# Reading a helical minibinder's interface with a nuclease-domain protein

The target is the Phage-Barnase-EndoU-ColicinE5/D-RelE like nuclease 3 domain-containing protein, and the binder is a 67-residue minibinder.

Target sequence: MARQIAVITKKVITLLSLSCPINTPIYIGPSNEAHMKSSHPRDFANYYPHIGLILSQPDYVGVNHKDASIEYVREFKANNDYVKVAVRIAANNYFVRSLYVLNPNRVANFINKGTLKKFDE

Starting binder sequence: NNEEEDEGEKSIEEIIMDILDLLDLIQYLAKQGGPASISKIRRNLREIERLIRELIREIRRQRRRRQ

Backbone model:
Amino acid sequence: MARQIAVITKKVITLLSLSCPINTPIYIGPSNEAHMKSSHPRDFANYYPHIGLILSQPDYVGVNHKDASIEYVREFKANNDYVKVAVRIAANNYFVRSLYVLNPNRVANFINKGTLKKFDE
Amino acid sequence: NNEEEDEGEKSIEEIIMDILDLLDLIQYLAKQGGPASISKIRRNLREIERLIRELIREIRRQRRRRQ
Repeated sequence: MARQIAVITKKVITLLSLSCPINTPIYIGPSNEAHMKSSHPRDFANYYPHIGLILSQPDYVGVNHKDASIEYVREFKANNDYVKVAVRIAANNYFVRSLYVLNPNRVANFINKGTLKKFDE
Repeated sequence: NNEEEDEGEKSIEEIIMDILDLLDLIQYLAKQGGPASISKIRRNLREIERLIRELIREIRRQRRRRQ
């Protein structure tokens, strides 16, 4: 059974020019958790407990134009990690799909290209 | 754009995950109950049917590329 884990805030909607209503729910279900654990088990163990923080206080947000997912990225400076949580849209519903540590070279590229937008700017 | 998944069955996996997302949500909506939840359940079931048809097409497409 799915549960609500976060909302899409007005700030995220404004930054990314999204068309969904303010505070549209973000869901997570057992299949999402299983997929994240199986795909990136070390990242899941280290960062899944922080998923609420990543979704509420990211350092960067973006839209992946290939699949229209919303990406939340938070830096965990103690570990020198940038952690991404991807939120996918299915039938106008938003689901957490993936959680993993980004390759540092790709983070720099995404920021420089403007694909990731600073959350607190 | 931001992260590329690199598996040839990536489209198949993404379709399956979309179906599973909607099934998890349908269980939540069934627990909530009421006419609004029933309407959302019906809409999401129709989308699951569409996704299953897309899944079949993608499986066939990937078989052809292996030949």

No laboratory binding measurements support what follows: the structures and the outcomes are all computed predictions.

## Helix 1 along the target's N-terminus and arginine-bearing strands

The first variant carried D24N, a replacement in the binder's helix 1. It was predicted to be beneficial and became the working design. D24 had lain against the target's A2, G29 and P30, with a backbone-to-backbone hydrogen bond to A2 and hydrogen bonds to both the side chain and the backbone of S31. N24 kept the A2 backbone pairing and the hydrogen bond to the S31 side chain, and it gained contact with M1 while losing G29 and the S31 backbone. The residues around it are uncharged, so a neutral amide probably suits the site better than a carboxylate with no positive partner.

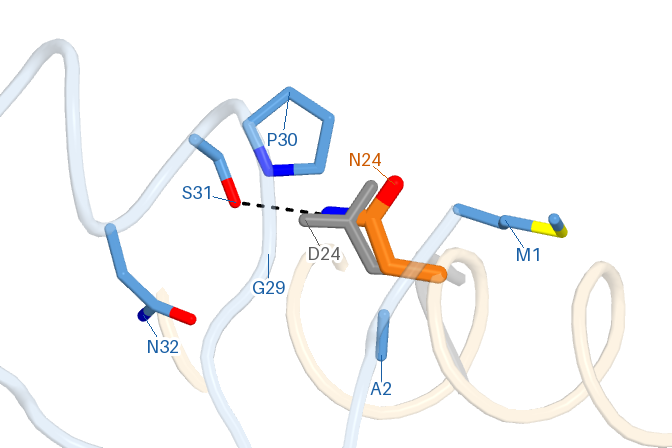
Close-up of D24N with target residues M1, A2, G29, P30, S31 and N32; the old side chain is gray, the new one orange and the target blue. The close-ups each come from a single predicted structure, whose polar contacts are dashed; the text counts only contacts that most of the models share.

The next variant tested D21E, one turn earlier on the same helix. This replacement was predicted to be neutral, so D21 stayed. D21 hydrogen-bonded to the target's N32, lay against F95 and formed a salt bridge with R97. E21 held on to N32 and F95 but lost the salt bridge, while the neighboring binder residues D18 and L22 lost their contacts with A90. The contacts alone would suggest a loss, and they do not explain why the prediction was level.

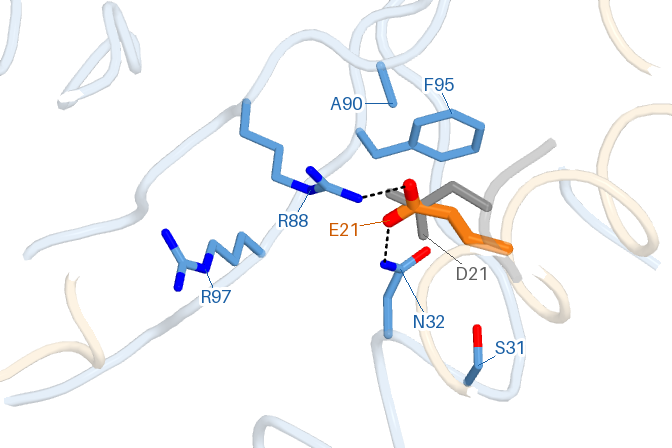
Close-up of D21E with target residues S31, N32, R88, A90, F95 and R97.

At binder position 18, D18Q exchanged an acid for a neutral amide. It was computed to be about as favorable as the working design, which was left unchanged. D18 had made salt bridges with the target's R88 and R97 and touched A90; Q18 kept only the A90 contact. The charge therefore did not appear essential here, perhaps because a longer polar side chain can still cover A90.

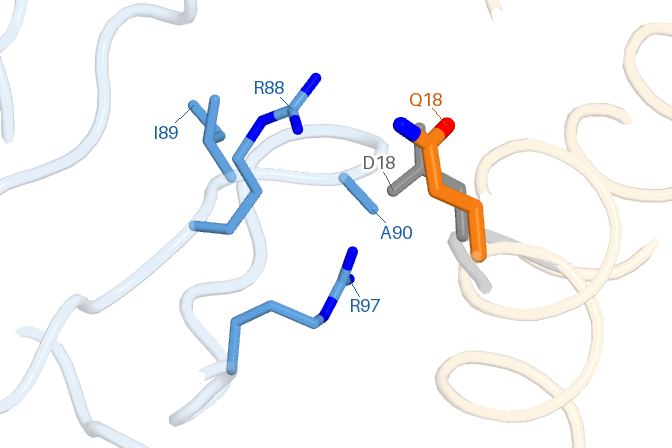
Close-up of D18Q with target residues R88, I89, A90 and R97.

L25Y placed an aromatic ring with a hydroxyl where helix 1 had a leucine. The replacement was predicted to be deleterious, and L25 was retained. Both side chains touched the same target residues, Y27, N93 and F95, so the contact pattern does not account for the drop. The tyrosine's extra bulk may fit this spot less well, but that is only an inference.

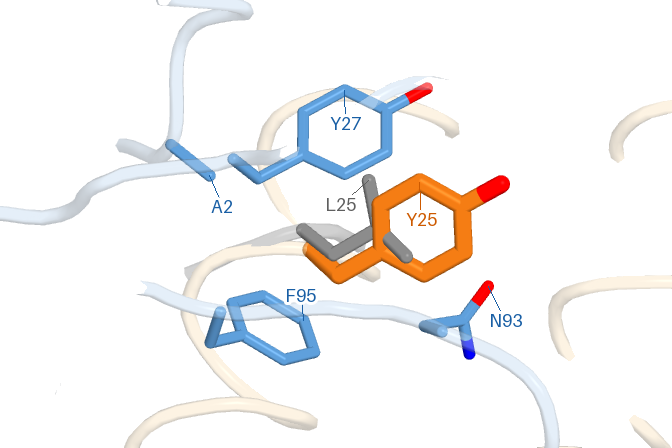
Close-up of L25Y with target residues A2, Y27, N93 and F95.

Position 18 was then revisited with D18A, which cut the side chain down to a methyl group. This variant was computed to be unfavorable, and D18 remained. The salt bridges with R88 and R97 vanished, as they had with glutamine, but so did the contact with A90. Taken with D18Q, this suggests that the site needs a side chain long enough to reach the target more than it needs a negative charge.

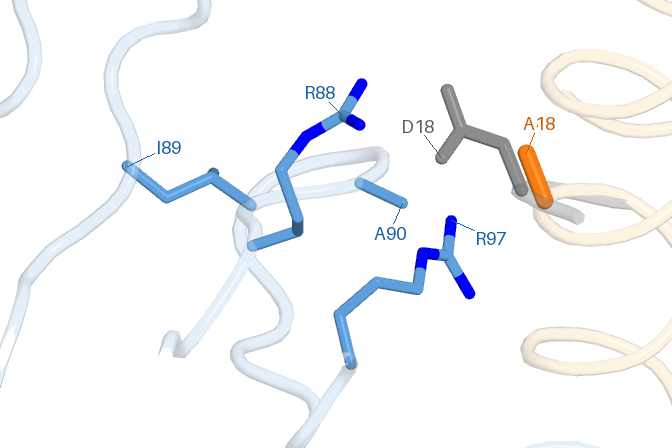
Close-up of D18A with target residues R88, I89, A90 and R97.

## Helix 2 beside A91 and N93

N44L, on the binder's helix 2, replaced a polar amide with a greasy side chain. It was predicted to be strongly beneficial and was carried forward. N44 had hydrogen-bonded to the target's N93. L44 gave that up and only brushed A91 and N93, while the binder's K40 picked up a hydrogen bond to N93. A plausible reading is that leucine suits the nonpolar surface near A91 while K40 meets the polar need of N93, although such light contacts hardly explain so large a gain.

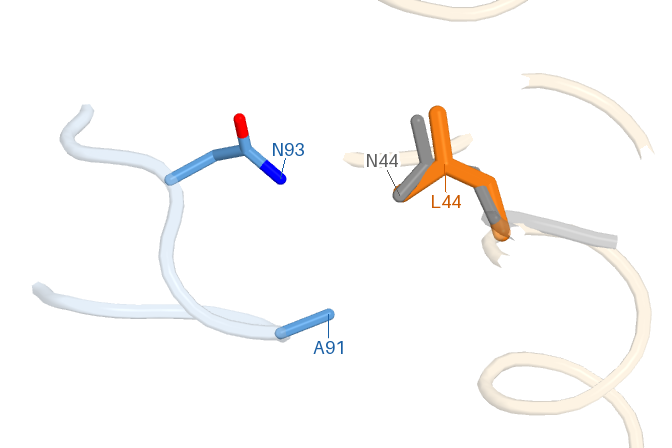
Close-up of N44L with target residues A91 and N93.

## Changes spread across the loop and both helices

One variant combined E4Q in the N-terminal loop, L20F and Q27I in helix 1, and L44A in helix 2. Together they were predicted to be strongly deleterious, and all were dropped. In the working design, E4 lay against the target's Y100, L20 against S31 and L44 lightly against A91 and N93, while the Q27 side chain hydrogen-bonded to the backbone of M1. The model could not place this variant on the target with any confidence, so its new contacts cannot be read, and the combination does not show which replacement did the harm.

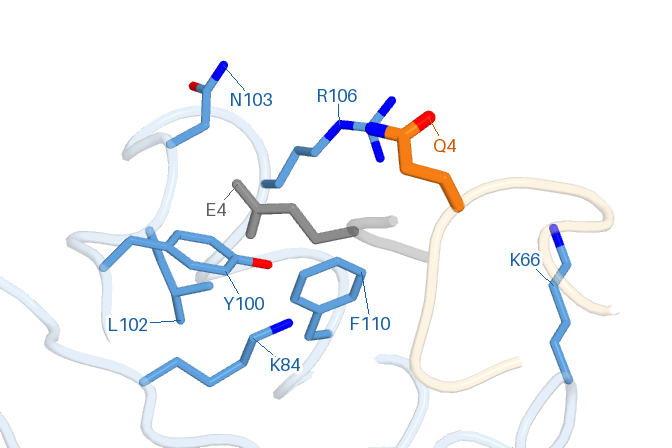
Close-up of E4Q, with the variant laid onto the earlier design's pose, and target residues K66, K84, Y100, L102, N103, R106 and F110.

Another combination brought together E3A and E5L in the loop with E14R and D21E in helix 1. It was computed to be far less favorable, and the working design stood. The backbone hydrogen bond from E3 to the target's R106 was lost, whereas residue 5 had no lasting target contact before or after. E14 had formed a salt bridge with R88, despite also sitting near the like-charged D67; R14 instead set positive charge against R88. E21 kept N32, F95 and the R97 salt bridge. The charge clash at position 14 is a likely contributor, but the variant does not isolate it.

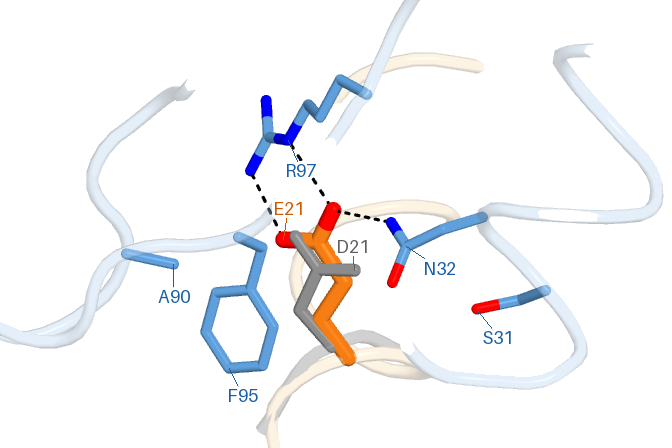
Close-up of D21E with target residues S31, N32, A90, F95 and R97.

A further set lay entirely within helix 1: M17E, L20Q, D21N and Y28A. As a group they were predicted to be beneficial, and all of them entered the working design. M17 had touched the target's H35 and R97; E17 gave up H35 but added a salt bridge with R97. Q20 only grazed S31, which L20 had contacted more firmly. N21 kept N32 and F95 without the R97 salt bridge, D18 also lost its salt bridge with R97, and A28 still touched M1 as Y28 had. The new acid facing R97 is an attractive explanation, but the gain belongs to the set.

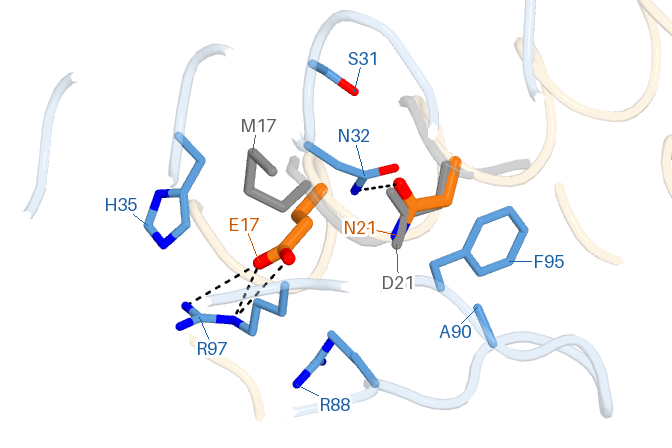
Close-up of D21N and M17E with target residues S31, N32, H35, R88, A90, F95 and R97.

## The N-terminal loop and its surroundings

E7L exchanged a charged loop residue for a hydrophobic one. It was predicted to be neutral, and E7 stayed. E7 had only grazed the target's K66; L7 touched H65 and K66 just as lightly. Contacts this slight probably leave little to gain or lose.

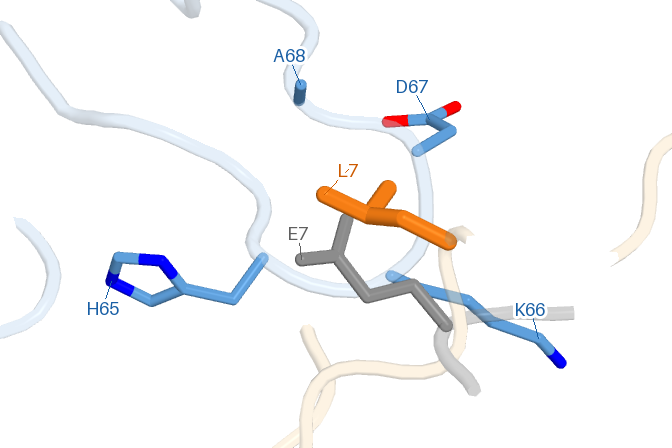
Close-up of E7L with target residues H65, K66, D67 and A68.

E9K reversed the charge at another loop position. This replacement was also computed to make no real difference, so E9 was kept. Neither side chain held a lasting contact with the target, which fits the flat result. The binder's E14 did come near the like-charged D67, as it had with E7L, without a visible penalty in either case.

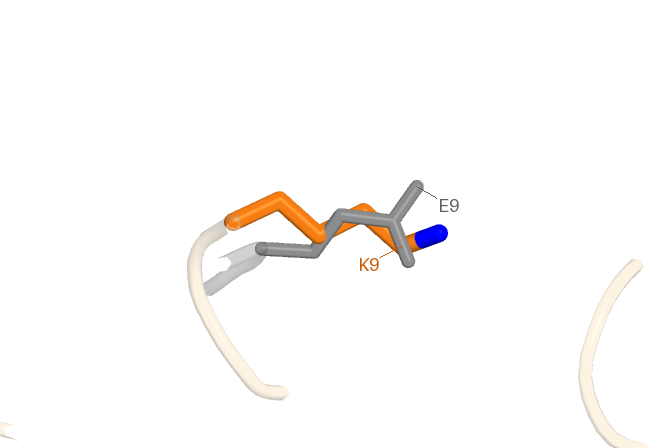
Close-up of E9K, with no target residue close enough to be drawn.

## Back to the helix faces

L44A tested helix 2 again, this time as a single replacement. It was predicted to be deleterious, and L44 was retained. The light touches on the target's A91 and N93 disappeared, and the binder's L22 lost its contacts with A90, A91 and F95 as the binder shifted. The smaller side chain probably leaves this nonpolar area less well filled.

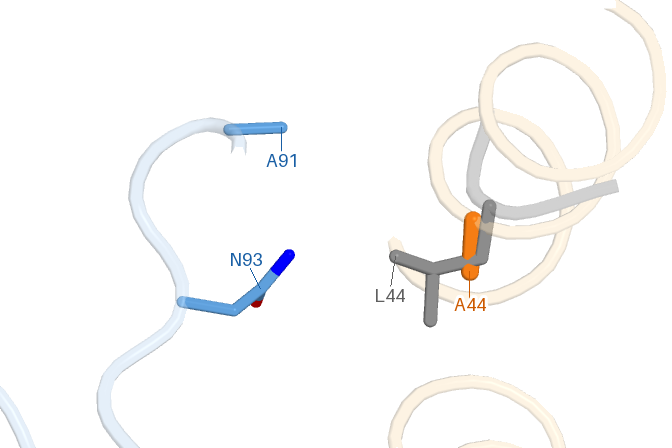
Close-up of L44A with target residues A91 and N93.

E17R reversed the charge at a position already changed once. It was predicted to be strongly deleterious, and E17 remained. The salt bridge with the target's R97 was gone, and R17 turned to H35, where it formed a hydrogen bond. E3 gained contact with Y100 and Q20 with S31, but K40 lost its hydrogen bond to N93. A positive side chain is probably a poor match for a surface that presents R88 and R97.

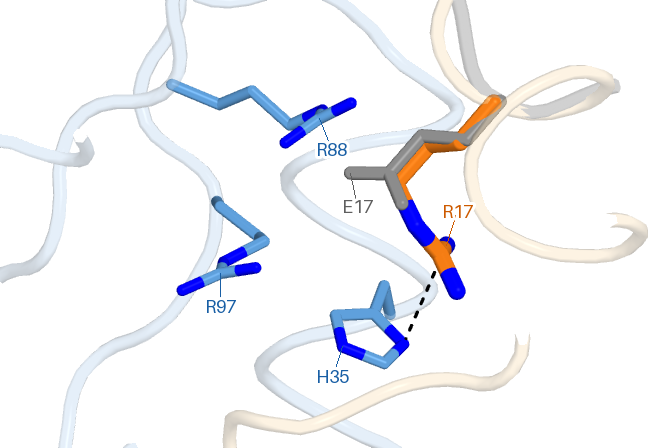
Close-up of E17R with target residues H35, R88 and R97.

On helix 2, E47A removed a charged side chain near the target's A91. The replacement was computed to be favorable and joined the working design. E47 had rested on A91, while A47 only skimmed it, so the gain did not come from added contact. E47 had no positive target partner here, and removing an unpaired charge beside a nonpolar residue may be what helped.

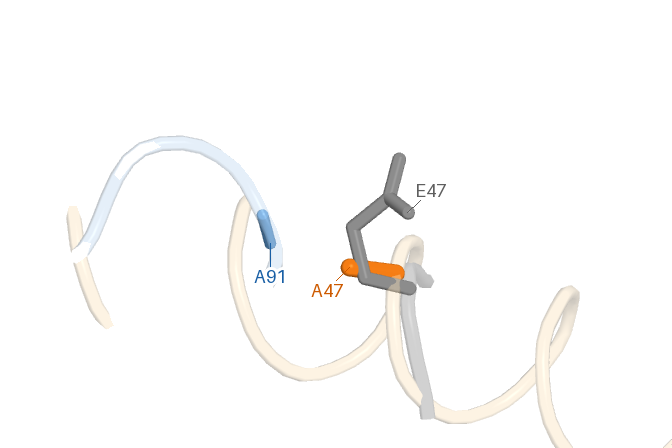
Close-up of E47A with target residue A91.

E13K switched charge on helix 1 at a position with no lasting target contact. It was predicted to be neutral, and E13 was kept. K13 made no lasting contact either, which is consistent with a residue outside the interface.

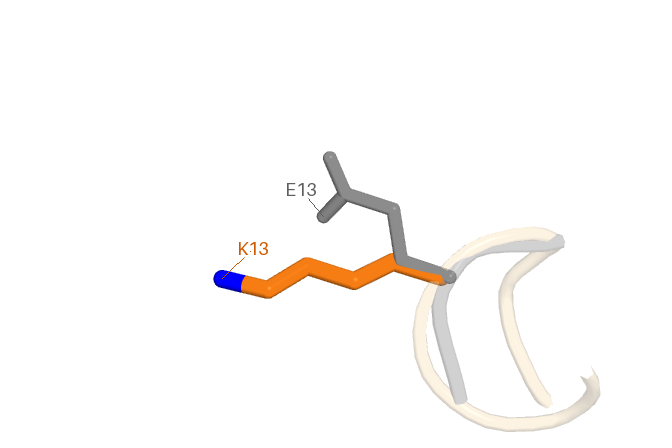
Close-up of E13K, with no target residue close enough to be drawn.

The next variant joined E17M, N24R and A28V in helix 1 with K40R in helix 2. The combination was predicted to be strongly deleterious, and none of it was adopted. In the working design, E17 paired with the target's R97, N24 bonded to A2 and S31, A28 touched M1, and K40 hydrogen-bonded to N93. The variant had no reliably modelled placement, so the fate of those contacts is unknown. Methionine had been present at position 17 in earlier working designs, so it is unlikely to account for the collapse alone, but the others cannot be separated.

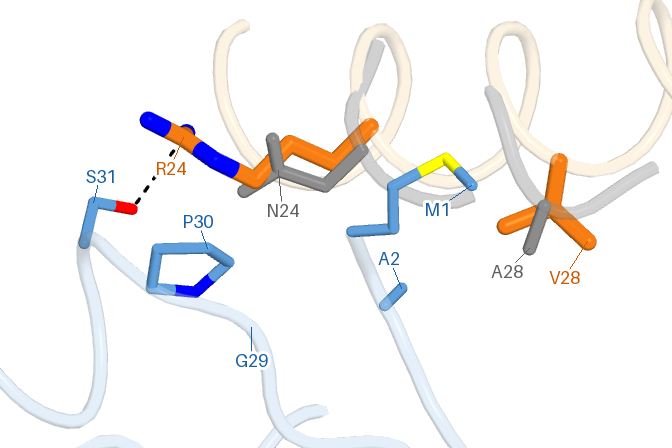
Close-up of N24R and A28V with target residues M1, A2, G29, P30 and S31.

L22K put a charged side chain in place of a leucine on helix 1. It was computed to be far less favorable, and L22 was kept. L22 had lain against the target's A90, A91 and F95; with K22, the model no longer settled on a dependable placement. Burying a positive charge against these nonpolar residues is probably costly.

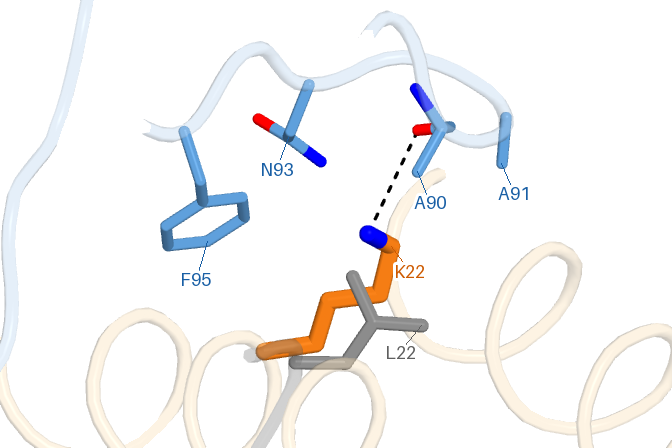
Close-up of L22K with target residues A90, A91, N93 and F95.

## The assembled complex

The best design overall was the working design that emerged with E47A. It combined D24N, N44L, M17E, L20Q, D21N, Y28A and E47A, and it was predicted to be far better than the starting design.

Best binder sequence: NNEEEDEGEKSIEEIIEDIQNLLNLIQALAKQGGPASISKIRRLLRAIERLIRELIREIRRQRRRRQ

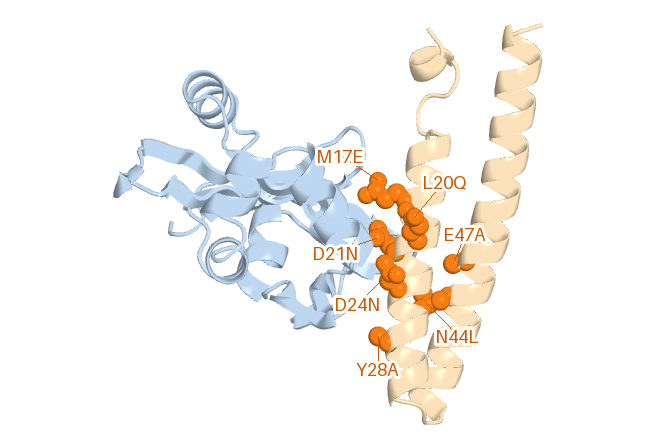
The whole final complex, with the target in pale blue, the binder in pale orange and the side chains that differ from the start as orange spheres.

## What this target wants from a binder

The predictions favor a helix 1 that lays a nonpolar stripe on the target and flanks it with well-placed polar and acidic groups. L22 should stay hydrophobic against A90, A91 and F95, since lysine there was predicted to be very damaging. L25 serves the neighboring patch of Y27, N93 and F95, where tyrosine was less favorable despite touching the same residues.

Facing the target's arginines, the binder does best to avoid positive charge. At position 17, arginine was strongly disfavored, while glutamate pairs with R97; its advantage over methionine was seen only within a group. E14 pairs with R88, and arginine there failed only in company, so that warning is weaker. Position 18 needs reach: aspartate and glutamine were predicted to be equivalent, and alanine was worse.

Near the target's N-terminus, N24 is favored over aspartate beside A2 and S31. Arginine there appeared only in a failed combination. Position 21 tolerated glutamate when tested alone, and asparagine arrived with a beneficial group, so neither shows a firm need for charge.

On helix 2, leucine at position 44 was favored over both asparagine and alanine, and alanine at 47 over glutamate. K40 supplies a hydrogen bond to N93, though its own importance was never isolated. Positions 7, 9 and 13 lie at or beyond the margin, and the single replacements tried there were predicted to change little. Effort is better spent on the helix faces that meet the target.